# Editing an antibody Fv against 50S ribosomal protein L5

Target, 50S ribosomal protein L5: MTMSQQVAQIKKQEIRALWESNVNLKPRLDKVVVNLSVGQAGETLQKAASVLEEMCGQKPSLVSAKKSIKEFNIRKGEKIAAVVTLRGDKAVEFIKRAMVEHDFKILRRSFDNAGNVSWGVKEHINIPGMKYNPDIGIFGFEITCKIVRPGQRVRVRKIRPSRIAKTQYVTKQEAILFMEDTFKAEVVDVIEVNLY

Starting Fv, with heavy (HC) and light (LC) chains each numbered sequentially: VH: EVQLVESGGNLVQPGGSLRLSCEVSGFTFRRLRMSWVRQAPGQGLEWLSIIRNSGTTYYAESVKDRFTISRPDSKNTLYLQMNSLRAEDTGTYFCARGSKDSPHGMAVWGQGTTVTVSS VL: DIQMTQSPSSLSASVGDRVTITCQASQDILVLLNWYQQKPGKAPKLLIYGATSLQTGVSSKFSGSGSGTHFTLTISSLQPEDIATYYCQQYFGPEWSFGGGTKVEIK

Folding the sequences together gives this model.
């Protein structure tokens, strides 16, 4: 074990000790947002929505364009994306399937400082349980996990909000450790894709 | 048609080392998940190691720290470096690979190469 | 580690019989399970992936079912060419594992 690995392990142990000392500091998965943006209205969006519903087991919401997009003949207000918000066991089960597709890797830079982590999937057929259907085709989509502390929002609003709000955010290091411990994620600086 | 051909199986003494090779022939090369699986004489299948699309590797506890899977970018060859060999490592070693239709399964297998570890 | 327990370890059946093989996982693995056939002296062959999906080129006499911790492989009409050992394998975790196998013979 290198010196660098020993320091990283000590930091993780310190975070875990903090979580053990106060259960209100231990993070949980709040939600998973699955966003499939097709950039087109009509039949393509309906196919995308059907893929998302099959993949997530929940009917998606359709999202409208906020601005006209001349390149794609999209007017403001047209439906251009399908979104599902997963919570509870559905969210946990979906991320377990997504880890298998993503080879259990997440980029370190995909984590923010507010408990969010996001990554893209290029082909929905690589999510376990999905099959290729030539009539529907292949879609890419984006996954976002929100990681939070339990009960923090109610307490923040009733007790010194500005100071407690700073301590209520899940730090980037905490979110990384949460994903590693809960989903066996390996957080890395680079993901190489070697195609011929 | 994709084919996998293992080689490098041999008789080795306990504590010795051996490197197995798995050559991939056929035209549809993508970085797909590849595994090593062994089978002792008269026994069941034992998964040993995988190299994933990303290059990330995982190992069975029985071989962790002794075996190393690798797949050099410039070659269509998968390797298994086996160190500190034991009598219980004796068996037939298969390489296996996923496919586009079943990327999480071992859809393509080699014929196996035999490793014997004895004094 | 996720342990996979197959039953029975061996069975004998008559030609034409319906054969069922079971596999139990030590934890919930959703549907992330494969089935393989291995004939004597040959490499294994993937039959079923994702618990229920038939691999390309595999006879529809084979079918898979189950989710969570209990899974079954069914051979609808056993024939002499089906003499083999059958294995389940989980891919839920980053480390994979096989069941102990079920040896199928003709009476």
């Amino acid at each position: 074990m290198t010196m660098s690995q020993q320091v990283a392990q000590i930091k993780k142990q310190e975070i875990r000790a903090l979580w053990e000392s106060n259960v209100n500091l231990k993070p949980r998965l709040d939600k998973v947002v699955v966003n499939l943006s097709v950039g087109q209205a009509g039949e393509t969006l309906q196919k995308a929505a059907s893929v998302l519903e099959e993949m997530c087991g929940q009917k998606p919401s359709l999202v409208s364009a906020k601005k006209s997009i001349k390149e794609f003949n999209i007017r403001k207000g047209e439906k251009i994306a399908a979104v599902v918000t997963l919570r509870g066991d559905k969210a946990v089960e979906f991320i377990k399937r997504a880890m298998v597709e993503h080879d259990f890797k997440i980029l370190r830079r995909s984590f923010d400082n507010a408990g969010n982590v996001s990554w893209g999937v290029k082909e929905h057929i690589n999510i376990p349980g999905m099959k290729y259907n030539p009539d529907i085709g292949i879609f890419g989509f984006e996954i976002t996990c929100k990681i939070v502390r339990p009960g923090q929002r109610v307490r923040v609003r009733k007790i010194r909000p500005s100071r407690i709000a700073k301590t209520q955010y899940v730090t980037k290091q905490e979110a990384i450790l949460f994903m590693e411990d809960t989903f066996k994620a390996e957080v890395v600086d680079v993901i190489e894709v070697n195609l011929y | 048609e994709v084919q996998l051909v293992e080689s490098g199986g041999n008789l080795v003494q306990p504590g010795g080392s051996l490197r197995l090779s798995c050559e991939v022939s056929g035209f549809t090369f993508r970085r797909l998940r590849m595994s090593w699986v062994r089978q002792a004489p008269g026994q069941g299948l034992e998964w040993l190691s995988i190299i994933r699309n990303s290059g990330t590797t995982y190992y069975a506890e029985s071989v962790k720290d002794r075996f190393t899977i690798s797949r050099p970018d410039s070659k269509n060859t998968l390797y298994l470096q086996m160190n500190s060999l034991r009598a219980e490592d004796t068996g037939t070693y298969f390489c296996a690979r996923g496919s586009k239709d079943s990327p999480h399964g071992m859809a393509v297998w080699g014929q196996g190469t035999t490793v014997t570890v004895s004094s | 580690d996720i342990q996979m327990t197959q039953s029975p370890s061996s069975l004998s059946a008559s030609v034409g019989d319906r054969v069922t093989i079971t596999c139990q996982a030590s934890q919930d693995i959703l549907v992330l399970l494969n089935w393989y056939q291995q004939k004597p002296g040959k490499a294994p062959k993937l039959l079923i992936y994702g618990a229920t999906s038939l691999q390309t080129g595999v006879s529809s006499k084979f079918s898979g079912s189950g989710s969570g911790t209990h899974f079954t492989l069914t051979i609808s009409s056993l024939q002499p060419e089906d003499i083999a050992t059958y294995y389940c394998q989980q891919y839920f975790g980053p480390e994979w594992s096989f069941g102990g196998g079920t040896k199928v013979e003709i009476k």

All structures and changes in binding described here are predictions, not measurements.

## Round 1: HC F29L and R33T

In CDR-H1, HC Phe29 rests against target Tyr196, while HC Arg33 hydrogen-bonds to the backbone of target Val100 and Glu101 and forms a salt bridge with Asp103. The pair of edits is predicted to impair binding. Neither replacement keeps a contact, probably for lack of reach, although HC Tyr58 gains a hydrogen bond to the target Asp103 backbone.

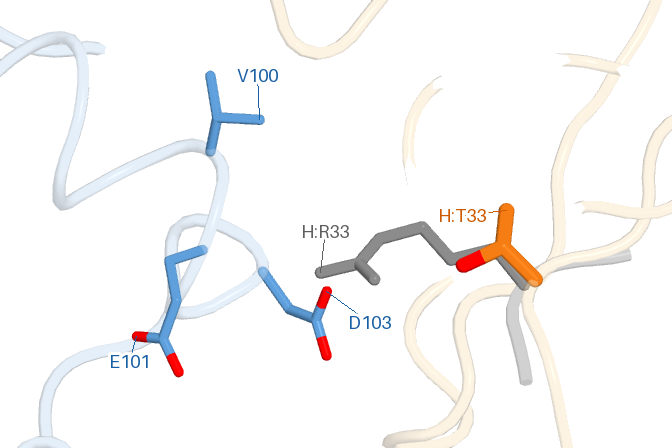
HC R33T near target Val100, Glu101 and Asp103, with the old side chain gray, the new one orange and target residues blue. The close-ups each come from a single predicted structure, whose polar contacts are dashed; only those that persist from model to model count as bonds in the text.

## Round 2: HC N53S and LC E95P

HC Asn53 in CDR-H2 makes a backbone hydrogen bond to target Asp103; LC Glu95 in CDR-L3 has no lasting contact. Predicted binding is sharply reduced. No reliable complex emerges, so the cause is unclear, though proline could distort CDR-L3.

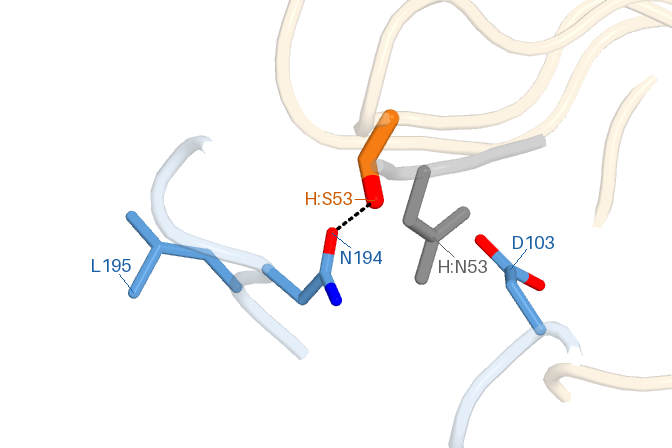
HC N53S near target Asp103, Asn194 and Leu195.

## Round 3: LC Y91L and P94Y

In CDR-L3, LC Tyr91 lies against target Val100 and Pro128, and LC Pro94 against Phe104 and Lys184. The variant is much less likely to bind, by the model, and its placement is uncertain. Losing either the aromatic surface or proline's rigidity could be responsible.

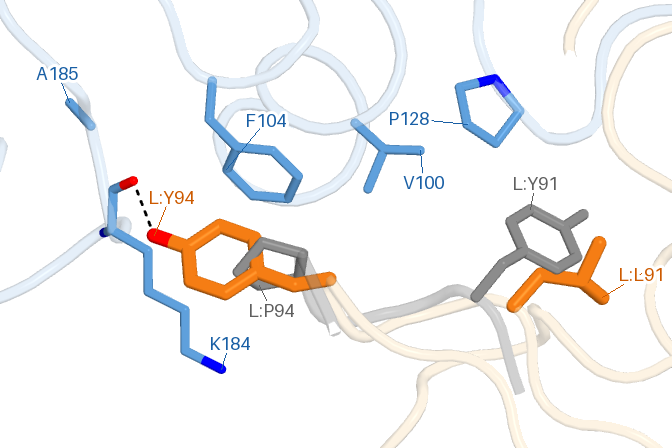
LC Y91L and P94Y near target Val100, Phe104, Pro128 and Lys184.

## Round 4: HC R31E and LC G93F

HC Arg31 in CDR-H1 contacts target Asn194, and LC Gly93 in CDR-L3 grazes Phe104. These edits are predicted to be severely damaging. With no dependable structure, both the charge reversal and the added bulk remain suspects.

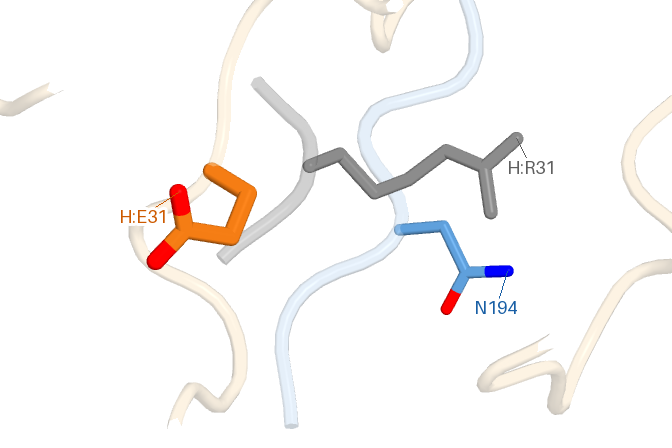
HC R31E near target Asn194, with the variant laid onto the earlier design's pose.

## Round 5: HC R52Y and T56K

In CDR-H2, HC Arg52 lies against target Asp103 and Phe104, forming a salt bridge with the aspartate; HC Thr56 hydrogen-bonds to target Lys105. Predicted binding falls steeply, and the Fv finds no convincing position. Plausibly it hurts to remove a positive charge beside Asp103, add one beside Lys105, or both.

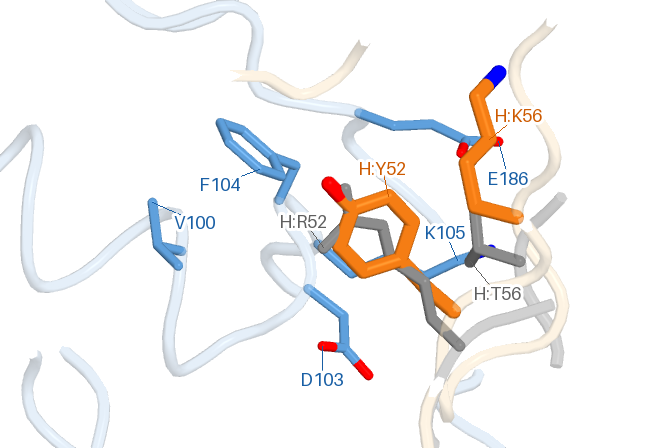
HC R52Y and T56K near target Asp103, Phe104 and Lys105.

## Round 6: HC H104Y

HC His104 in CDR-H3 sits against target Val100 and Pro128 and hydrogen-bonds to the Asn126 backbone. The edit is predicted to be tolerated, with binding about unchanged. Tyrosine keeps these contacts and also bonds to the target Glu101 backbone, but HC Arg33 loses its bond to Val100, perhaps cancelling the gain. The starting design remains the running best.

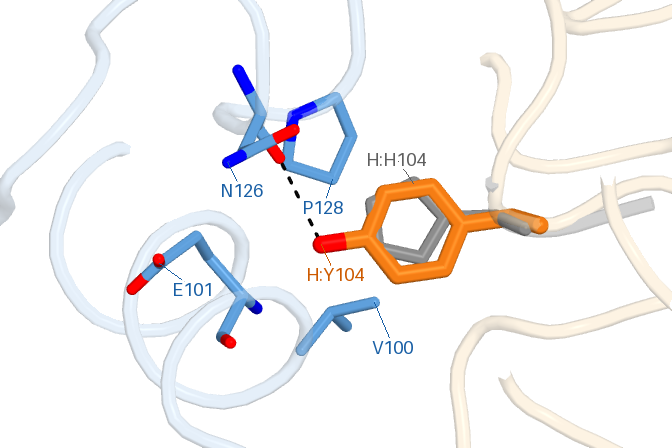
HC H104Y near target Val100, Glu101, Asn126 and Pro128.

## Round 7: HC Y58N and D101E

HC Tyr58 in CDR-H2 brushes target Asp103, Phe104 and Glu186; HC Asp101 in CDR-H3 has no persistent contact. Together the edits are predicted to improve binding, and both enter the running best. Neither new residue engages the target, and HC Arg33 loses its bond to target Val100, so the contacts do not explain the gain.

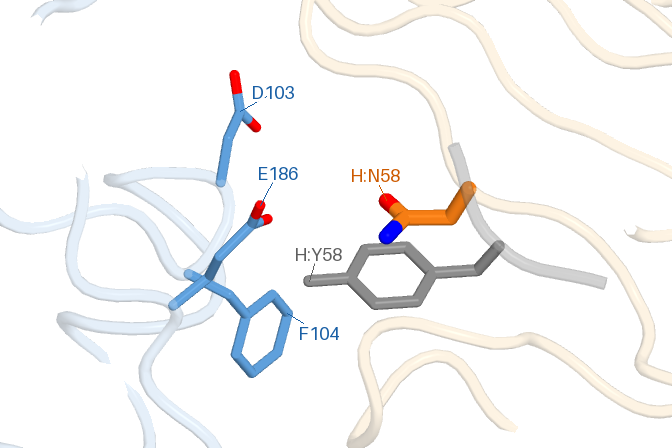
HC Y58N near target Asp103, Phe104 and Glu186.

## Round 8: LC Y91D and G93I

In the running best, LC Tyr91 contacts target Val100, and LC Gly93 skims Phe104. Predicted binding is reduced. LC Asp91 scarcely reaches Val100, and LC Ile93 makes no more of Phe104 than glycine does. Despite new hydrogen bonds elsewhere, HC Arg33 loses its salt bridge and HC His104 leaves Val100. Poorer coverage of that nonpolar side chain may contribute.

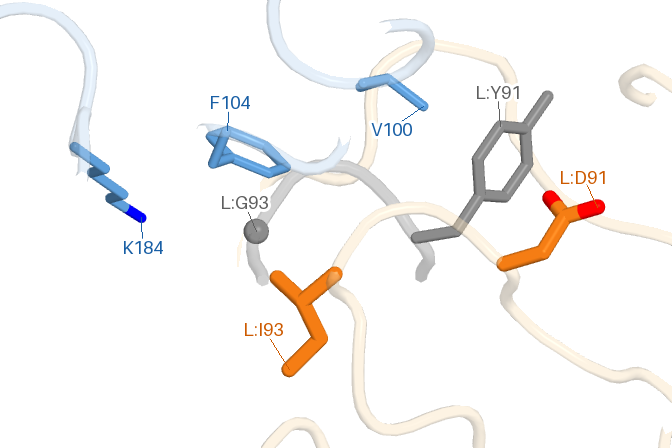
LC Y91D and G93I near target Val100, Phe104 and Lys184.

## Round 9: HC H104N and LC P94Q

HC His104 touches target Val100 and bonds to the Asn126 backbone; LC Pro94 meets target Phe104 and Lys184. By the model, this variant is far less likely to bind. HC Asn104 only skims Val100, Asn126 and Pro128, while LC Gln94 keeps Phe104 but loses Lys184. Flexible polar side chains probably fit these surfaces less well than rings.

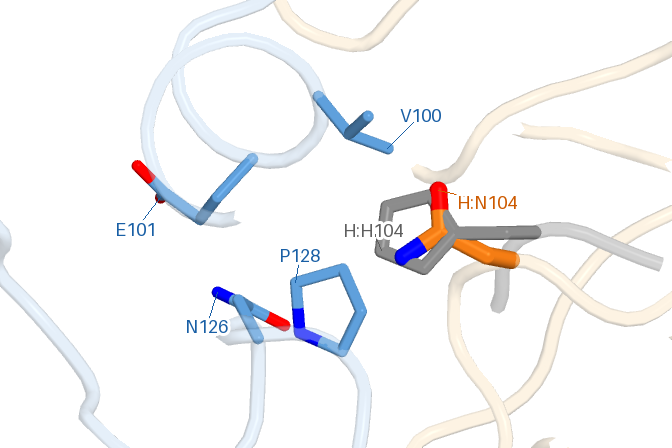
HC H104N near target Val100, Glu101, Asn126 and Pro128.

## Round 10: HC R31T and T56Q

HC Arg31 now hydrogen-bonds to target Asn194 and lies along Tyr196, while HC Thr56 contacts Lys105. The combination is predicted to be damaging. HC Gln56 keeps Lys105 and adds a hydrogen bond to target Glu186, but HC Thr31 makes only glancing contacts, a loss that may outweigh the new bond.

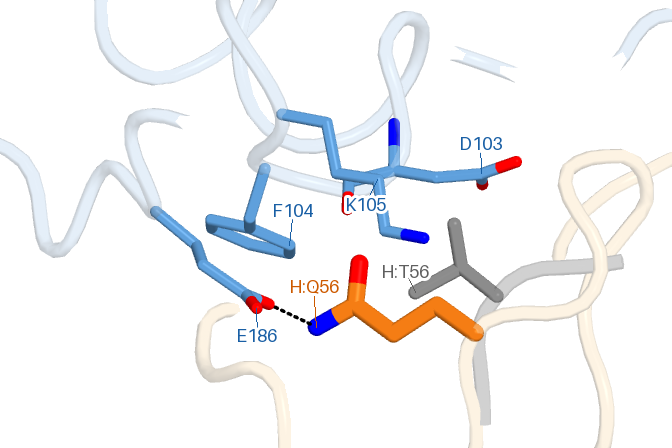
HC T56Q near target Asp103, Phe104, Lys105 and Glu186.

## Round 11: HC R31V

This edit alone replaces the HC arginine that engages target Asn194 and Tyr196. It is predicted to impair binding. Valine loses Asn194 and just grazes Tyr196, suggesting that arginine's length and hydrogen-bond donors matter here.

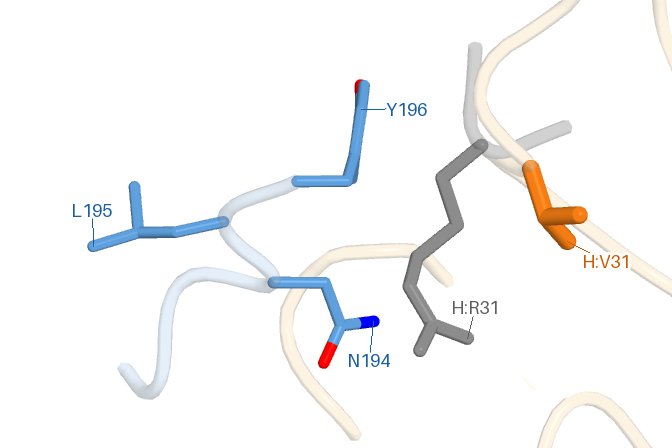
HC R31V near target Asn194, Leu195 and Tyr196.

## Round 12: HC H104Y

HC His104, which contacts target Val100 and the Asn126 backbone, is again replaced, now alongside HC Asn58 and Glu101. Predicted binding is improved, and the edit joins the running best. Tyrosine spans target Val100, Asn126 and Pro128 and bonds to the Glu101 and Asn126 backbones.

HC Arg33 trades its links to target Glu101 and Asp103 for Asn126, HC Thr56 bonds to Asp103, and the backbone of framework HC Ile69 bonds to Asn194. Since the same edit is neutral in round 6, the larger ring's benefit seems to depend on how the surrounding interface settles.

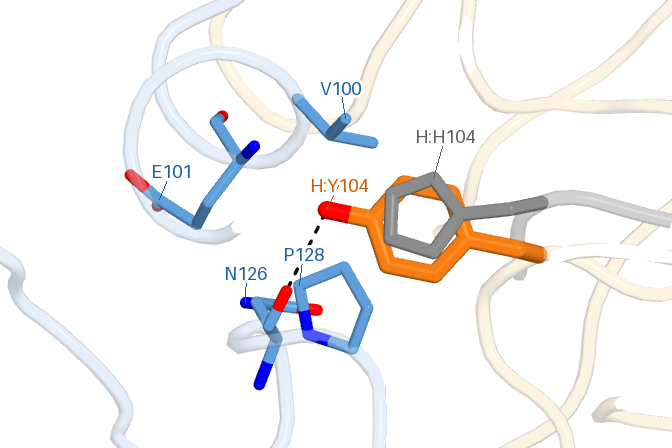
HC H104Y near target Val100, Glu101, Asn126 and Pro128.

## Round 13: HC T57R and LC Y49A

HC Thr57 in CDR-H2 lightly touches target Asn194, as framework LC Tyr49 does Lys131. The model makes this variant less likely to bind. HC Arg57 forms a backbone hydrogen bond to target Lys105, and LC Ala49 loses contact. HC Arg33 regains its salt bridge, but the new bonds from HC Arg33, Thr56 and Ile69 disappear, which may explain the decline.

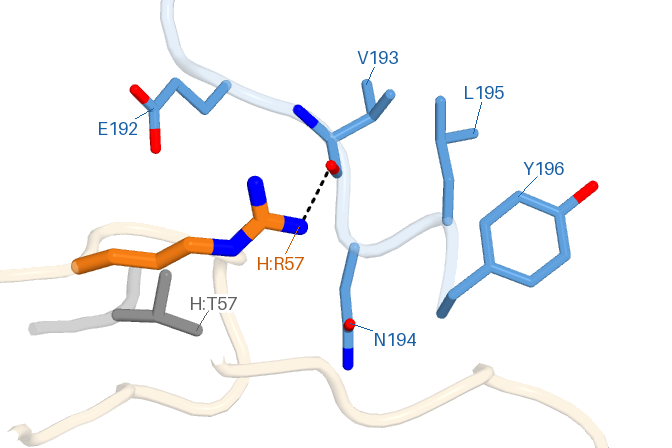
HC T57R near target Glu192, Val193, Asn194 and Tyr196.

## Round 14: LC L32D

LC Leu32 in CDR-L1 nestles against target Val100 and Pro128. This single edit is predicted to impair binding severely. Aspartate retains Pro128 but loses Val100, and HC Ile69 loses its bond to target Asn194. A short, charged side chain is probably costly to bury against this nonpolar patch.

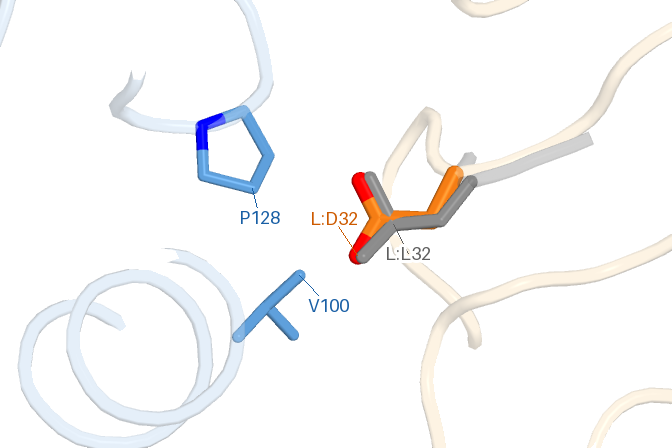
LC L32D near target Val100 and Pro128.

## Round 15: LC L32K and Y49E

LC Leu32 covers target Val100 and Pro128, and LC Tyr49 brushes Lys131. Predicted binding is greatly reduced, with no trustworthy arrangement of the complex. The patch may reject positive charge as well, though Y49E could share the blame.

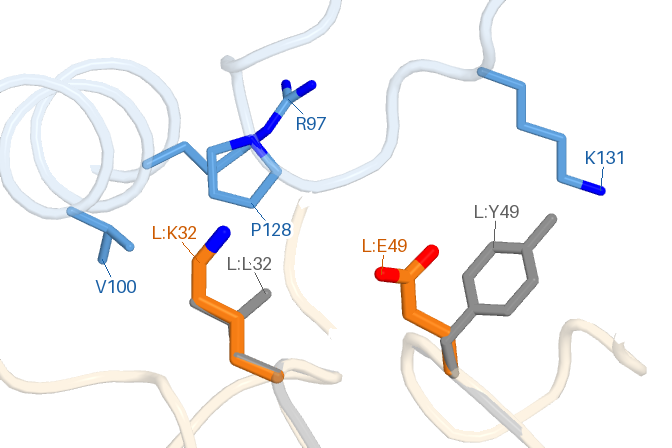
LC L32K and Y49E near target Arg97, Val100, Pro128 and Lys131, with the variant laid onto the earlier design's pose.

## Round 16: LC V31N and F92Y

LC Val31 in CDR-L1 has no stable contact, and LC Phe92 in CDR-L3 leans on target Lys96. The pair is predicted to be advantageous, and both edits enter the running best. LC Asn31 hydrogen-bonds to target Arg97, LC Tyr92 spreads across Lys96, Val100 and Phe104, and the LC Gly93 backbone bonds to Lys184. A polar partner for arginine and broader aromatic contact could each help.

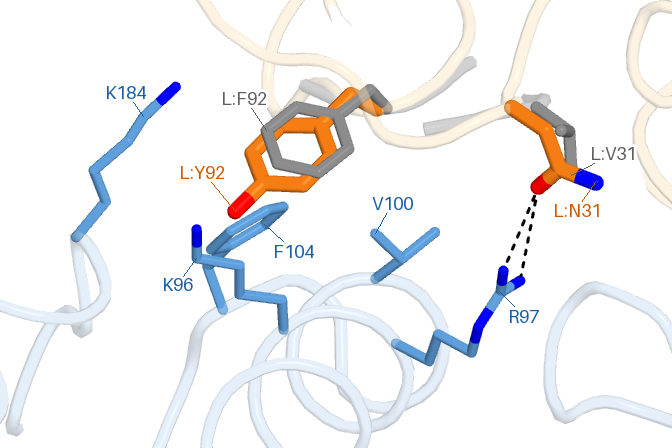
LC V31N and F92Y near target Lys96, Arg97, Val100 and Phe104.

## Round 17: LC Q27N and L32G

In CDR-L1, LC Gln27 grazes target Lys184, while LC Leu32 contacts Val100 and Pro128. Predicted binding is reduced. Neither replacement holds a contact, and HC Gly55 and Thr56 lose their bonds to target Asn194 and Asp103. LC Tyr91 now meets Val100, but apparently cannot make up for the missing leucine.

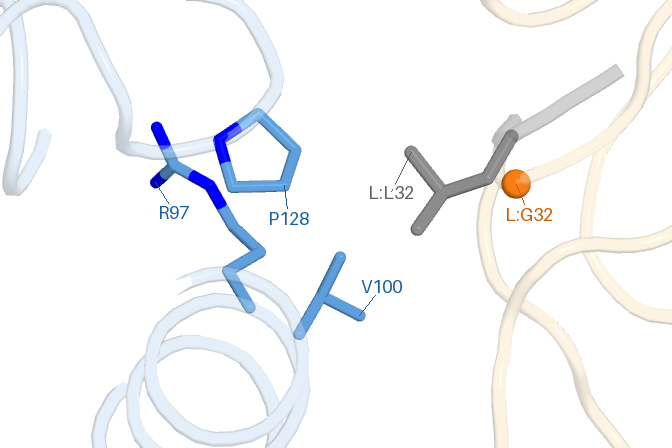
LC L32G near target Arg97, Val100 and Pro128.

## The best design and what the predictions favor

The round 16 design is the overall best, carrying HC Y58N, D101E and H104Y with LC V31N and F92Y. Its modelled interface is confident, and it is predicted to bind far better than the start.

Final sequence: VH: EVQLVESGGNLVQPGGSLRLSCEVSGFTFRRLRMSWVRQAPGQGLEWLSIIRNSGTTNYAESVKDRFTISRPDSKNTLYLQMNSLRAEDTGTYFCARGSKESPYGMAVWGQGTTVTVSS VL: DIQMTQSPSSLSASVGDRVTITCQASQDILNLLNWYQQKPGKAPKLLIYGATSLQTGVSSKFSGSGSGTHFTLTISSLQPEDIATYYCQQYYGPEWSFGGGTKVEIK

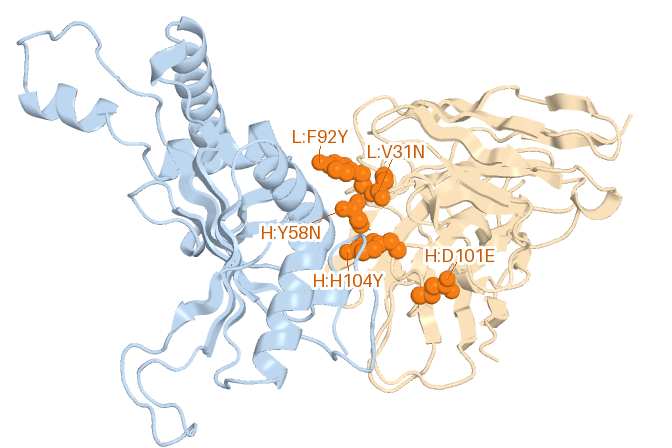
The final complex, with the target pale blue, the binder pale orange and side chains that differ from the start as orange spheres.

The predictions favor nonpolar cover for target Val100, Pro128 and Phe104: leucine at LC 32, tyrosine at LC 92 and proline at LC 94, with a tyrosine at HC 104 that also bonds to the target Asn126 backbone.

Around this patch, they favor polar partners. Target Asp103 takes a salt bridge from HC Arg52 and hydrogen bonds from HC Ser54 and Thr56, while target Arg97 pairs with LC Asn31. The backbones of HC Gly55 and Ile69 hold target Asn194, and that of LC Gly93 holds Lys184.

The clearest things to avoid are aspartate at LC 32 and valine in place of HC Arg31, although that arginine is not among the final contacts. Paired edits also argue, less directly, against lysine or glycine at LC 32, a small polar residue at HC 104, and replacing HC Arg52, LC Tyr91 or LC Pro94.